Researcher: The target is a sorting nexin-17/31 FERM domain-containing protein from Spiruromorpha.

Target sequence: MVRVMDGYNKIVFPHCGCGNRKDGDVILEVGFSQLVIRACDYEGNLQEEELVFDWTDILEYKVVDNGATFSFEYARSQKKPKSVKLSTQFAVYMNFCFSRILEERERRAGMNFLKQNC

Starting nanobody, numbered sequentially: EVKLVESGGGLVQPGGSLRLSCAASGSISSISERGWYRQTPGKQRDLVADINVFGLTVYGDSVKGRFTISRDNTKNTVYLQMNSLKPEDTAVYYCYGQDRSNPDYWGQGTQVTVSS

Here is the predicted structure of the unmutated complex.
């Protein structure tokens, strides 16, 4: 829930399980410019590792397991896509945040295309 | 600049084992995923295994249960333990590292030959 004061608003979700990770939890940060997942321990204390995604690499996203899991699939250059699965009570809200950002990014991309062609 | 160097390939009899290593040099802080693909002549590269910074792994269907990917962050090295090798595992094995902002890094490949 912490906001970045100098940039785009971010939504920081409570720490949750990630796939078959056994060394702790992760924290999903949803920003307009990019997605970030940060490693943490089971108590939410941050560690060094992170994954950073461009929204253009997100292929699919969905809620599964009766609302208990948020899943997204991302593209990798010339490799099979990979999925990230987050076990969380916030799965539906994560899905909503993805939808809102992707819709807004698509809208802005359409505006830029029209300006260039006019 | 990141460089990947494979080692550990060679000739082995069916049922044998090999351990491949992929050492990385340079700044790897932006490398989010590392792994192995293999290729036989005239075919596309097939996923063998990969692992990300969270330890999440994916295996190709034909190697699941026989191969194990692991990492040692202190040596910047990813390992592929290959057990119960079959002639079908004969291929050139390429390690890779995926950088979110740059083209992927690939090793030059190491030959694994499983033959009686």
């Amino acid at each position: 829930m912490v906001r970045v004061m100098d940039g785009y608003n971010k939504i920081v979700f409570p720490h949750c399980g990630c796939g078959n990770r056994k060394d702790g939890d992760v924290i999903l940060e949803v920003g307009f410019s990019q997605l970030v997942i940060r490693a943490c321990d089971y108590e939410g204390n941050l560690q060094e590792e992170e994954l950073v995604f461009d929204w253009t690499d997100i292929l699919e996203y969905k809620v599964v397991d009766n609302g208990a899991t948020f899943s997204f699939e991302y593209a990798r250059s010339q490799k099979k896509p990979k999925s990230v699965k987050l076990s969380t009570q916030f799965a539906v809200y994560m899905n909503f945040c993805f939808s809102r950002i992707l819709e807004e990014r698509e809208r802005r991309a359409g505006m830029n295309f029209l300006k260039q062609n006019c | 600049e990141v460089k990947l160097v494979e080692s550990g390939g060679g000739l082995v009899q069916p049922g044998g084992s090999l351990r491949l290593s992929c050492a990385a040099s340079g700044s790897i802080s932006s490398i989010s995923e590392r792994g192995w693909y293999r290729q036989t002549p005239g075919k596309q590269r097939d996923l063998v295994a990969d692992i990300n910074v969270f330890g999440l792994t994916v295996y190709g269907d034909s190697v699941k249960g026989r191969f194990t990917i692991s990492r040692d962050n202190t040596k910047n090295t990813v390992y592929l333990q290959m057990n119960s090798l079959k002639p079908e595992d004969t291929a050139v094995y390429y390690c890779y590292g995926q950088d979110r902002s740059n083209p992927d890094y690939w090793g030059q490949g190491t030959q694994v030959t499983v033959s009686s």

Modeller: Every structure and outcome here is a computed prediction, with no laboratory measurement behind it.

Researcher: The first mutant combines V53I, F54W and Q98D. In CDR2, V53 rests on target E49 and L51, and F54 nestles among target V26, I37, R38, A39 and E49 to L51. Q98 in CDR3 grazes target R76 and K79. What happens to the predicted strength of the complex?

Modeller: It weakens greatly, and no reliable binding arrangement emerges. Tryptophan may be too large for that pocket, though the swaps can't be judged separately. The starting nanobody remains the working design.

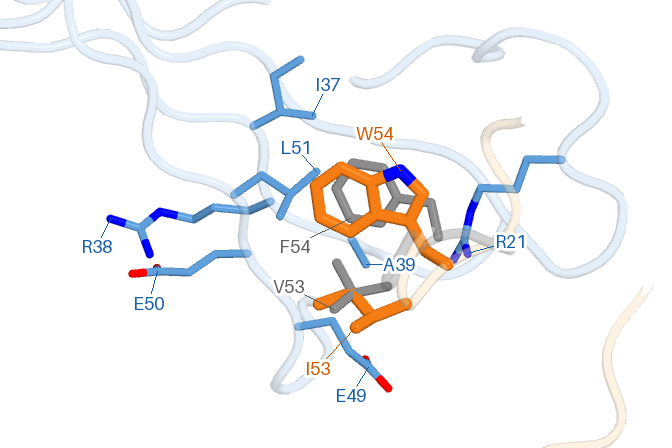
F54W and V53I near target I37, A39, E49 and L51, with old side chains gray, new ones orange and target residues blue. Dashes in these pictures mark polar contacts in a single prediction; some don't hold up in repeat predictions, and the text doesn't count them.

Researcher: D104 in CDR3 forms a salt bridge with target K79. Is D104I predicted to bind worse than the working design?

Modeller: No, they're comparable, and the swap isn't kept. Isoleucine makes no lasting contact, but binder E33 and Q98 engage target K79, which may compensate.

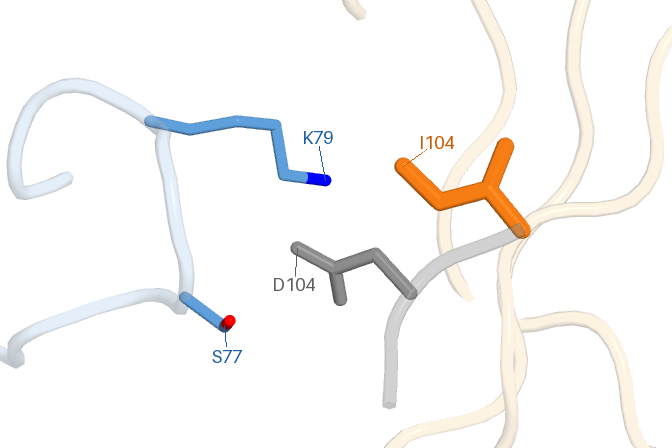
D104I with target S77 and K79.

Researcher: R100, also in CDR3, lies against target V52. Can you tell me how modelled binding shifts, if at all, with R100L?

Modeller: It doesn't shift appreciably, so R100 stays. Leucine settles against target F53 and Y74, apparently trading one nonpolar contact for another.

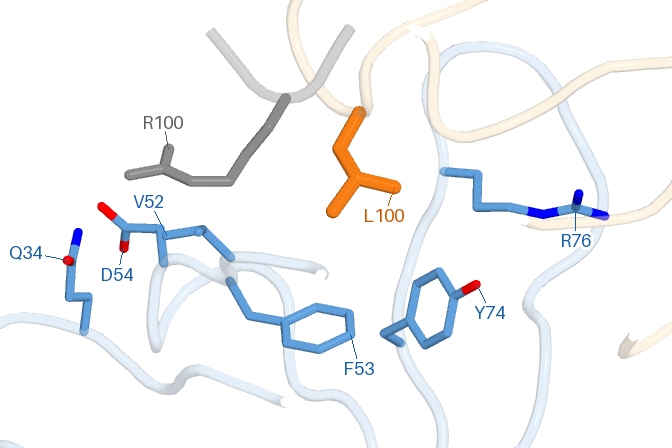
R100L with target V52, F53, D54 and Y74.

Researcher: Next come S30I, L56S and S101K. The serines, in CDR1 and CDR3, have no regular target partner, while L56 in CDR2 leans on target C18 and G19. Would I regret ordering this, going by the predictions?

Modeller: No, predicted binding improves greatly, and this becomes the working design. I30 meets target E49, S56 makes a backbone hydrogen bond to target K82, and K101 pairs with target D54. Binder N52 also gains a hydrogen bond to target Y74. Added packing and charge pairing may both contribute.

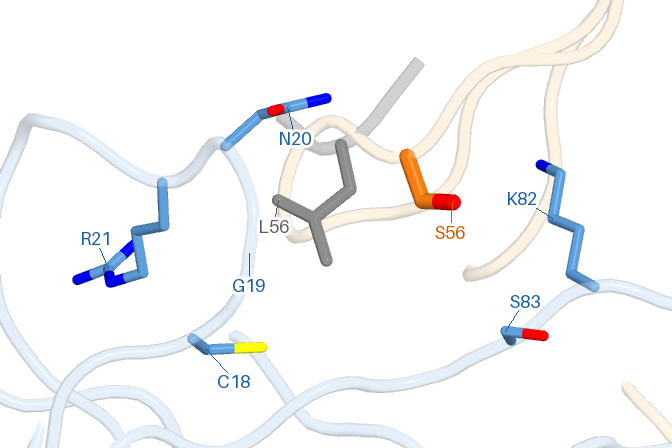
L56S with target C18, G19, K82 and S83.

Researcher: I'm planning N102S, at a CDR3 position that stays off the target. What happens to predicted binding?

Modeller: It increases, and S102 joins the working design. Serine doesn't engage the target either, though binder L47 and V58 now reach target K80. Any effect seems indirect.

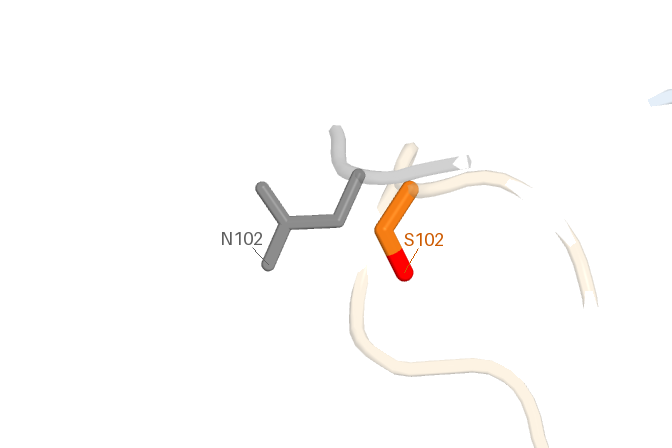
N102S, with no target residue close enough to show.

Researcher: Now F54L, S56F and Y96L. F54 fills its pocket, S56 hydrogen-bonds to target K82 and S83, and Y96 in CDR3 lies along target K79. What do these do to the modelled complex?

Modeller: They weaken it greatly and are dropped. L54 keeps target I37, A39, E49 and L51 but loses C18, V26, R38 and E50. F56 reaches target C18 and retains the K82 bond, while L96 only brushes K79. An underfilled pocket is one plausible cause.

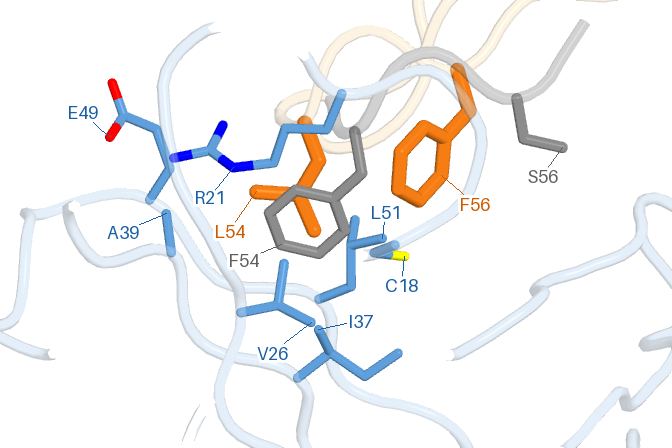
F54L and S56F with target C18, V26, I37, A39 and L51.

Researcher: S32 in CDR1 just skims target L51. Is S32M worse at binding in the predictions?

Modeller: Yes, worse, so the working design stands. Methionine sits more fully against target L51, while binder N73 loses target E49. These contacts don't clearly explain the decline.

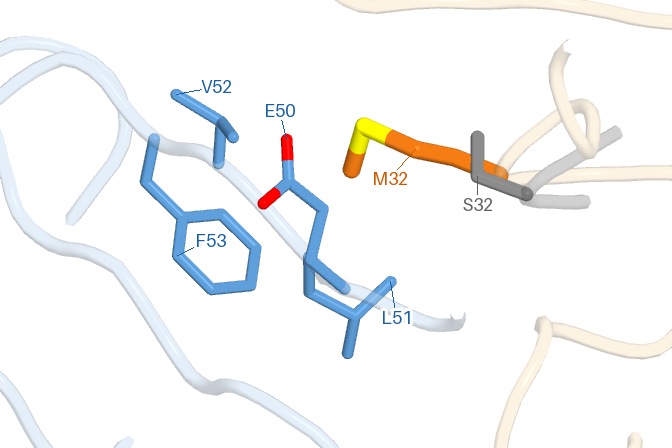
S32M with target E50, L51, V52 and F53.

Researcher: Take E33Y, D50L and R100N. E33 in CDR1 and D50 in CDR2 each bridge to target R76 and K82, and E33 hydrogen-bonds to target Y74. R100 contacts target V52 and pairs with D54. How does predicted binding shift?

Modeller: Sharply downward, with no dependable placement on the target, so none is kept. Removing the acids that face target R76 and K82 is a likely cause, although R100 changes too.

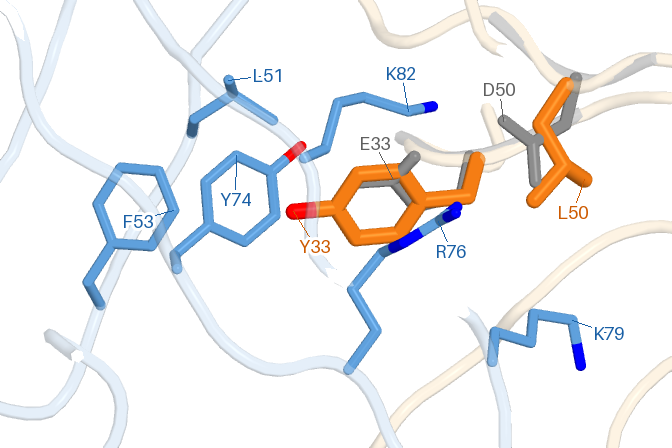
E33Y and D50L overlaid on the earlier pose, with target Y74, R76 and K82.

Researcher: What about I30L, D50T and Y96F? I30 touches target E48 and E49, D50 pairs with target R76 and K82, and Y96 flanks target K79. Would the predictions make me regret that order?

Modeller: Probably; modelled binding gets much worse and the docking is uncertain, so these are set aside. Leucine and phenylalanine are conservative replacements, which makes the lost charge at 50 my main suspect.

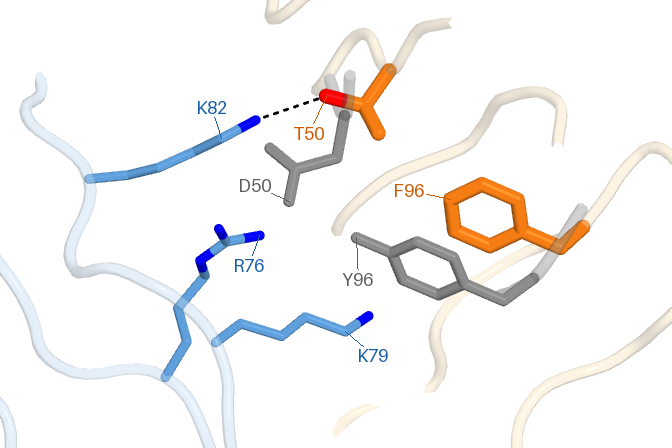
D50T and Y96F with target R76, K79 and K82.

Researcher: Suppose I introduce D99L in CDR3, where the aspartate has no consistent target contact. What is binding expected to do?

Modeller: It decreases, and D99 stays. Leucine finds no partner either. Binder I30 loses target E49 and L47 loses target K80, while S29 and F54 gain contacts. Altered loop shape could be responsible, but that is a guess.

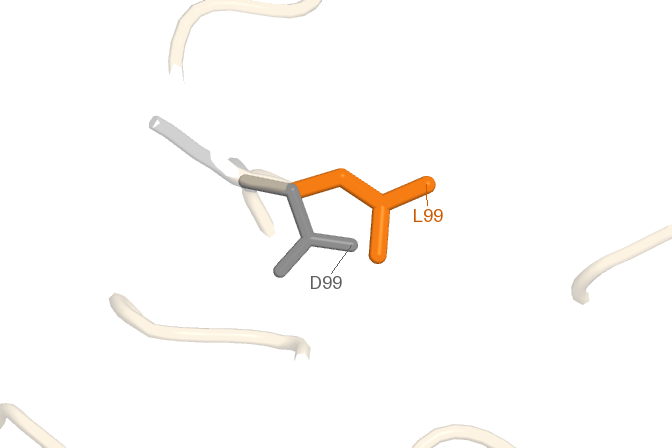
D99L, with no target residue near enough to draw.

Researcher: Consider I30N, E33D and G55S. I30 rests on target E48 and E49, E33 links target Y74, R76 and K82, and G55 in CDR2 sits clear. What happens to the computed strength of the complex?

Modeller: It falls steeply, so nothing carries forward. N30 disengages, and S55 grazes target N20 and R21. D33 keeps the salt bridges but loses target Y74, suggesting that reach matters as well as charge, though the loss at 30 could count as much.

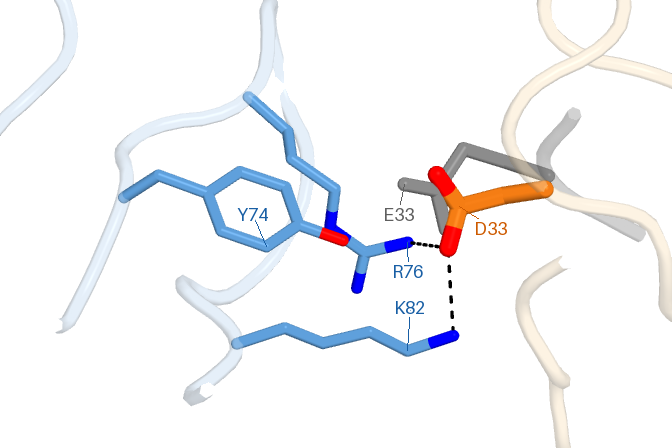
E33D with target Y74, R76 and K82.

Researcher: Another mutant joins E33D with S32L and Y59L. E33 has those same partners, S32 skims target L51, and Y59 in CDR2 brushes target K80. Is its predicted binding worse than the working design's?

Modeller: Yes, far worse, and it is discarded. L32 lies against target L51, and L59 still brushes K80. D33 keeps its salt bridges, but it and binder N52 both lose target Y74. The shorter acid is again a suspect, though never tested alone.

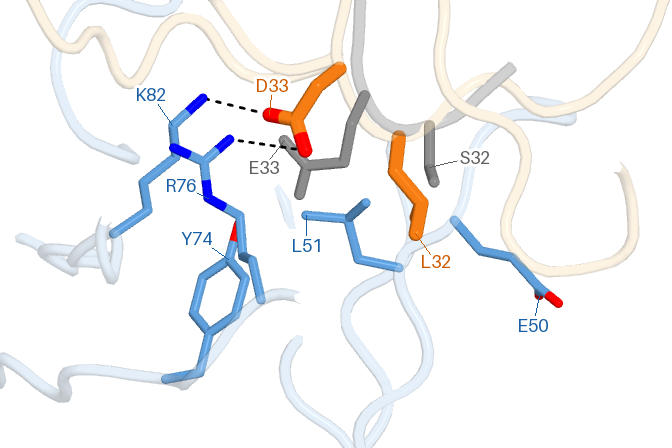
E33D and S32L with target L51, Y74, R76 and K82.

Researcher: Then I28L, D50S, I51Y and Y96F. I28 in CDR1 and I51 in CDR2 lightly touch target E48 and K82, respectively. D50 bridges to target R76 and K82, and Y96 meets target K79. Does modelled binding shift?

Modeller: It shifts far downward, without a trustworthy pose, and the working design is unchanged. This fits a need for aspartate at 50, but Y96F also recurs, and tyrosine at 51 might crowd the nanobody's core.

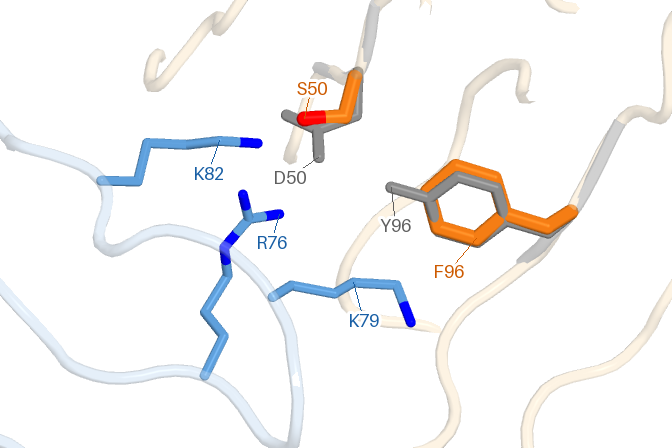
D50S and Y96F overlaid on the earlier pose, with target R76, K79 and K82.

Researcher: How about N52D, S56D, V58D and K101P? In CDR2, N52 contacts target L51, Y74 and K82, S56 bonds to target K82 and S83, and V58 touches target K80 and K82. K101 pairs with target D54 and D57. Is that an order I'd regret, as predicted?

Modeller: Probably; expected binding is much worse, so it isn't adopted. D52 and D56 bridge to target K82, and D58 to target R76 and K80. But binder E33 and D50 lose K82, and P101 has no partner. The new acids seem to compete with the existing ones.

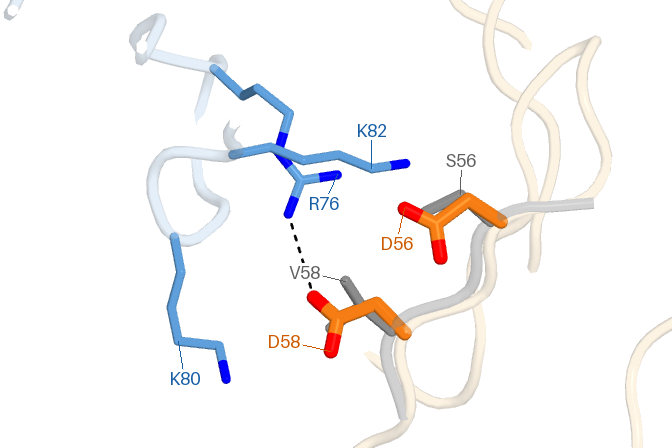
V58D and S56D with target R76, K80 and K82, the old binder overlaid on the new pose.

Researcher: Say I make D50E, F54E and R100V. D50 pairs with target R76 and K82, F54 occupies the pocket around target I37 and L51, and R100 meets target V52 and D54. What happens to predicted binding?

Modeller: It drops heavily, and no convincing complex forms, so all are left behind. Burying glutamate in a largely nonpolar pocket is probably costly. That obscures whether a longer acid could serve at 50.

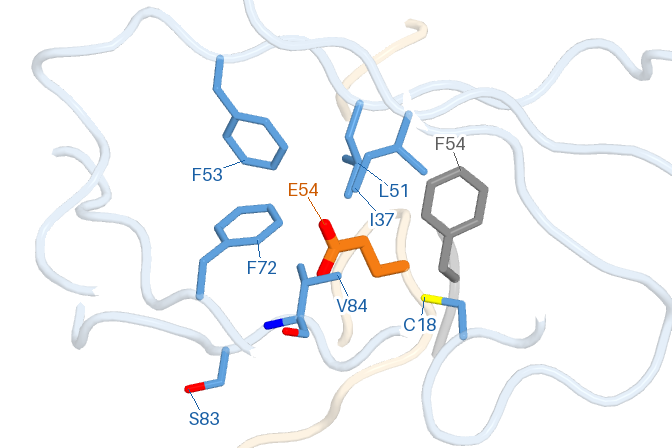
F54E overlaid on the earlier pose, with target C18, I37, L51 and F53.

Researcher: Next are I31F, S32M, R34M and V58S. In CDR1, I31 and R34 stay off the target and S32 skims target L51. V58 rests against target K80 and K82. What do they do to the complex's predicted strength?

Modeller: They strengthen it, giving a new working design. M32 covers target L51 and V52, F31 and M34 make no lasting contact, and S58 grazes target R76 and K82. Binder E33 gains a salt bridge to target K79, and F54 a backbone hydrogen bond with target R21, although E33 and N52 lose their bonds to target Y74. Since S32M alone scores worse, the benefit appears to depend on the accompanying swaps.

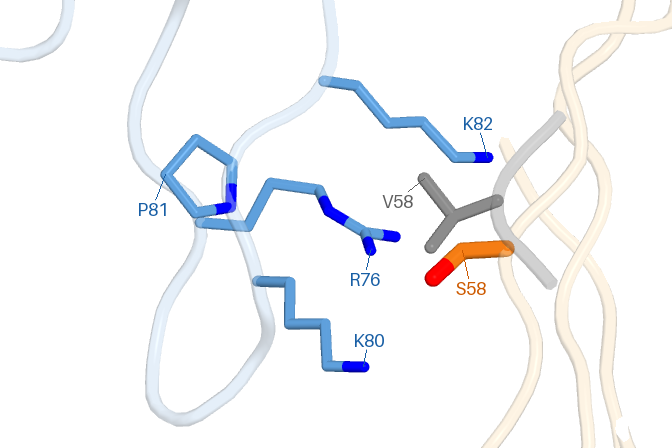
V58S with target R76, K80, P81 and K82.

Researcher: From there, take S29P, N52T and P103D. N52 lies against target L51, while S29 in CDR1 and P103 in CDR3 have no regular partner. Is this mutant predicted to bind worse?

Modeller: Yes, much worse, so it isn't retained. T52 touches target L51 and K82, and P29 and D103 remain unengaged. Binder M32 loses target L51 and V52, and F54 loses its backbone bond with target R21. Moving prolines or adding a branched residue at 52 may distort the loops.

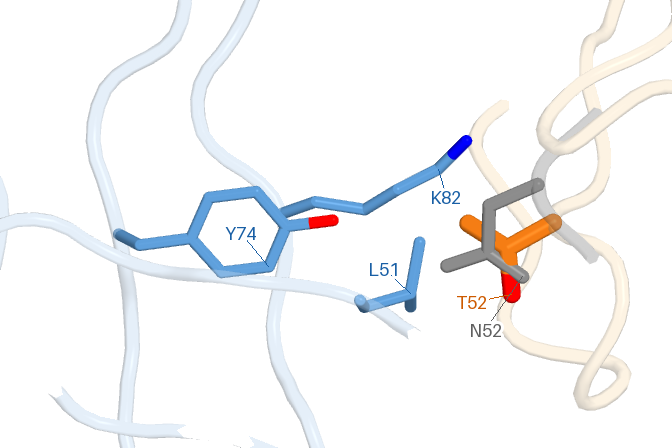
N52T with target L51, Y74 and K82.

Researcher: And S29P and N52T with Q98E? N52 starts against target L51, and neither S29 nor Q98 holds the target. How does modelled binding shift?

Modeller: Far downward, and the working design stays. The nanobody repositions: E98 bridges to target K79, T52 meets K82, and P29 grazes E49. Binder I30 gains contacts, but M32 again loses target L51 and V52, and E33 loses K79. That implicates the shared S29P and N52T, without separating them.

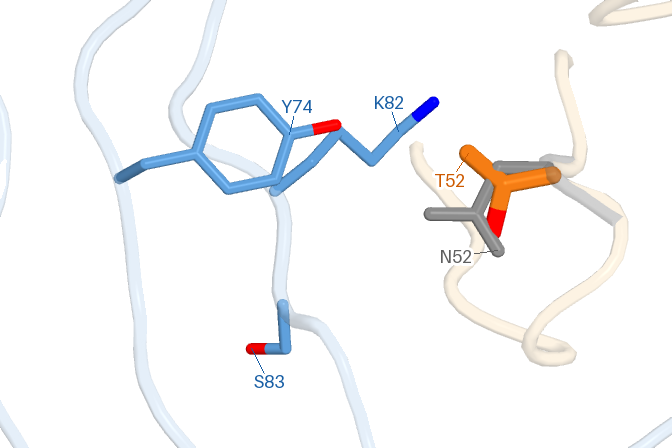
N52T with target Y74, K82 and S83, the old binder overlaid on the new pose.

Researcher: Which design comes out best overall?

Modeller: The one carrying S30I, I31F, S32M, R34M, L56S, V58S, S101K and N102S. It has a confidently modelled interface and is predicted to bind far better than the start.

Its sequence is: EVKLVESGGGLVQPGGSLRLSCAASGSISIFMEMGWYRQTPGKQRDLVADINVFGSTSYGDSVKGRFTISRDNTKNTVYLQMNSLKPEDTAVYYCYGQDRKSPDYWGQGTQVTVSS

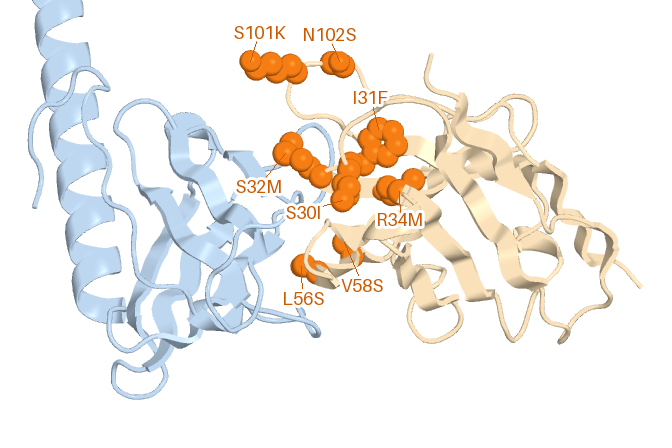
The final complex, with the target pale blue, the binder pale orange and the changed side chains as orange spheres.

Researcher: What does this target want from a binder?

Modeller: The predictions favor acids facing its basic patch: binder E33 and D50 against target R76 and K82, with E33 also reaching K79. They favor phenylalanine at 54, in the pocket lined by target C18, V26, I37, A39 and L51. Around it, nonpolar I30, V53 and, in the right company, M32 cover target E49, L51 and V52. Binder N52 rests on target L51, and Y96 hydrogen-bonds to target K79. Small serines suit 56 and 58 in the best design, and serine is preferred to asparagine at 102. In the earliest design, 100 and 104 each tolerate a nonpolar replacement.

The predictions disfavor replacing E33, D50 or F54, crowding more acids around target K82, combining S29P with N52T, and putting leucine at 99. Most of these lessons come from combined swaps, so the role of any one residue remains an inference.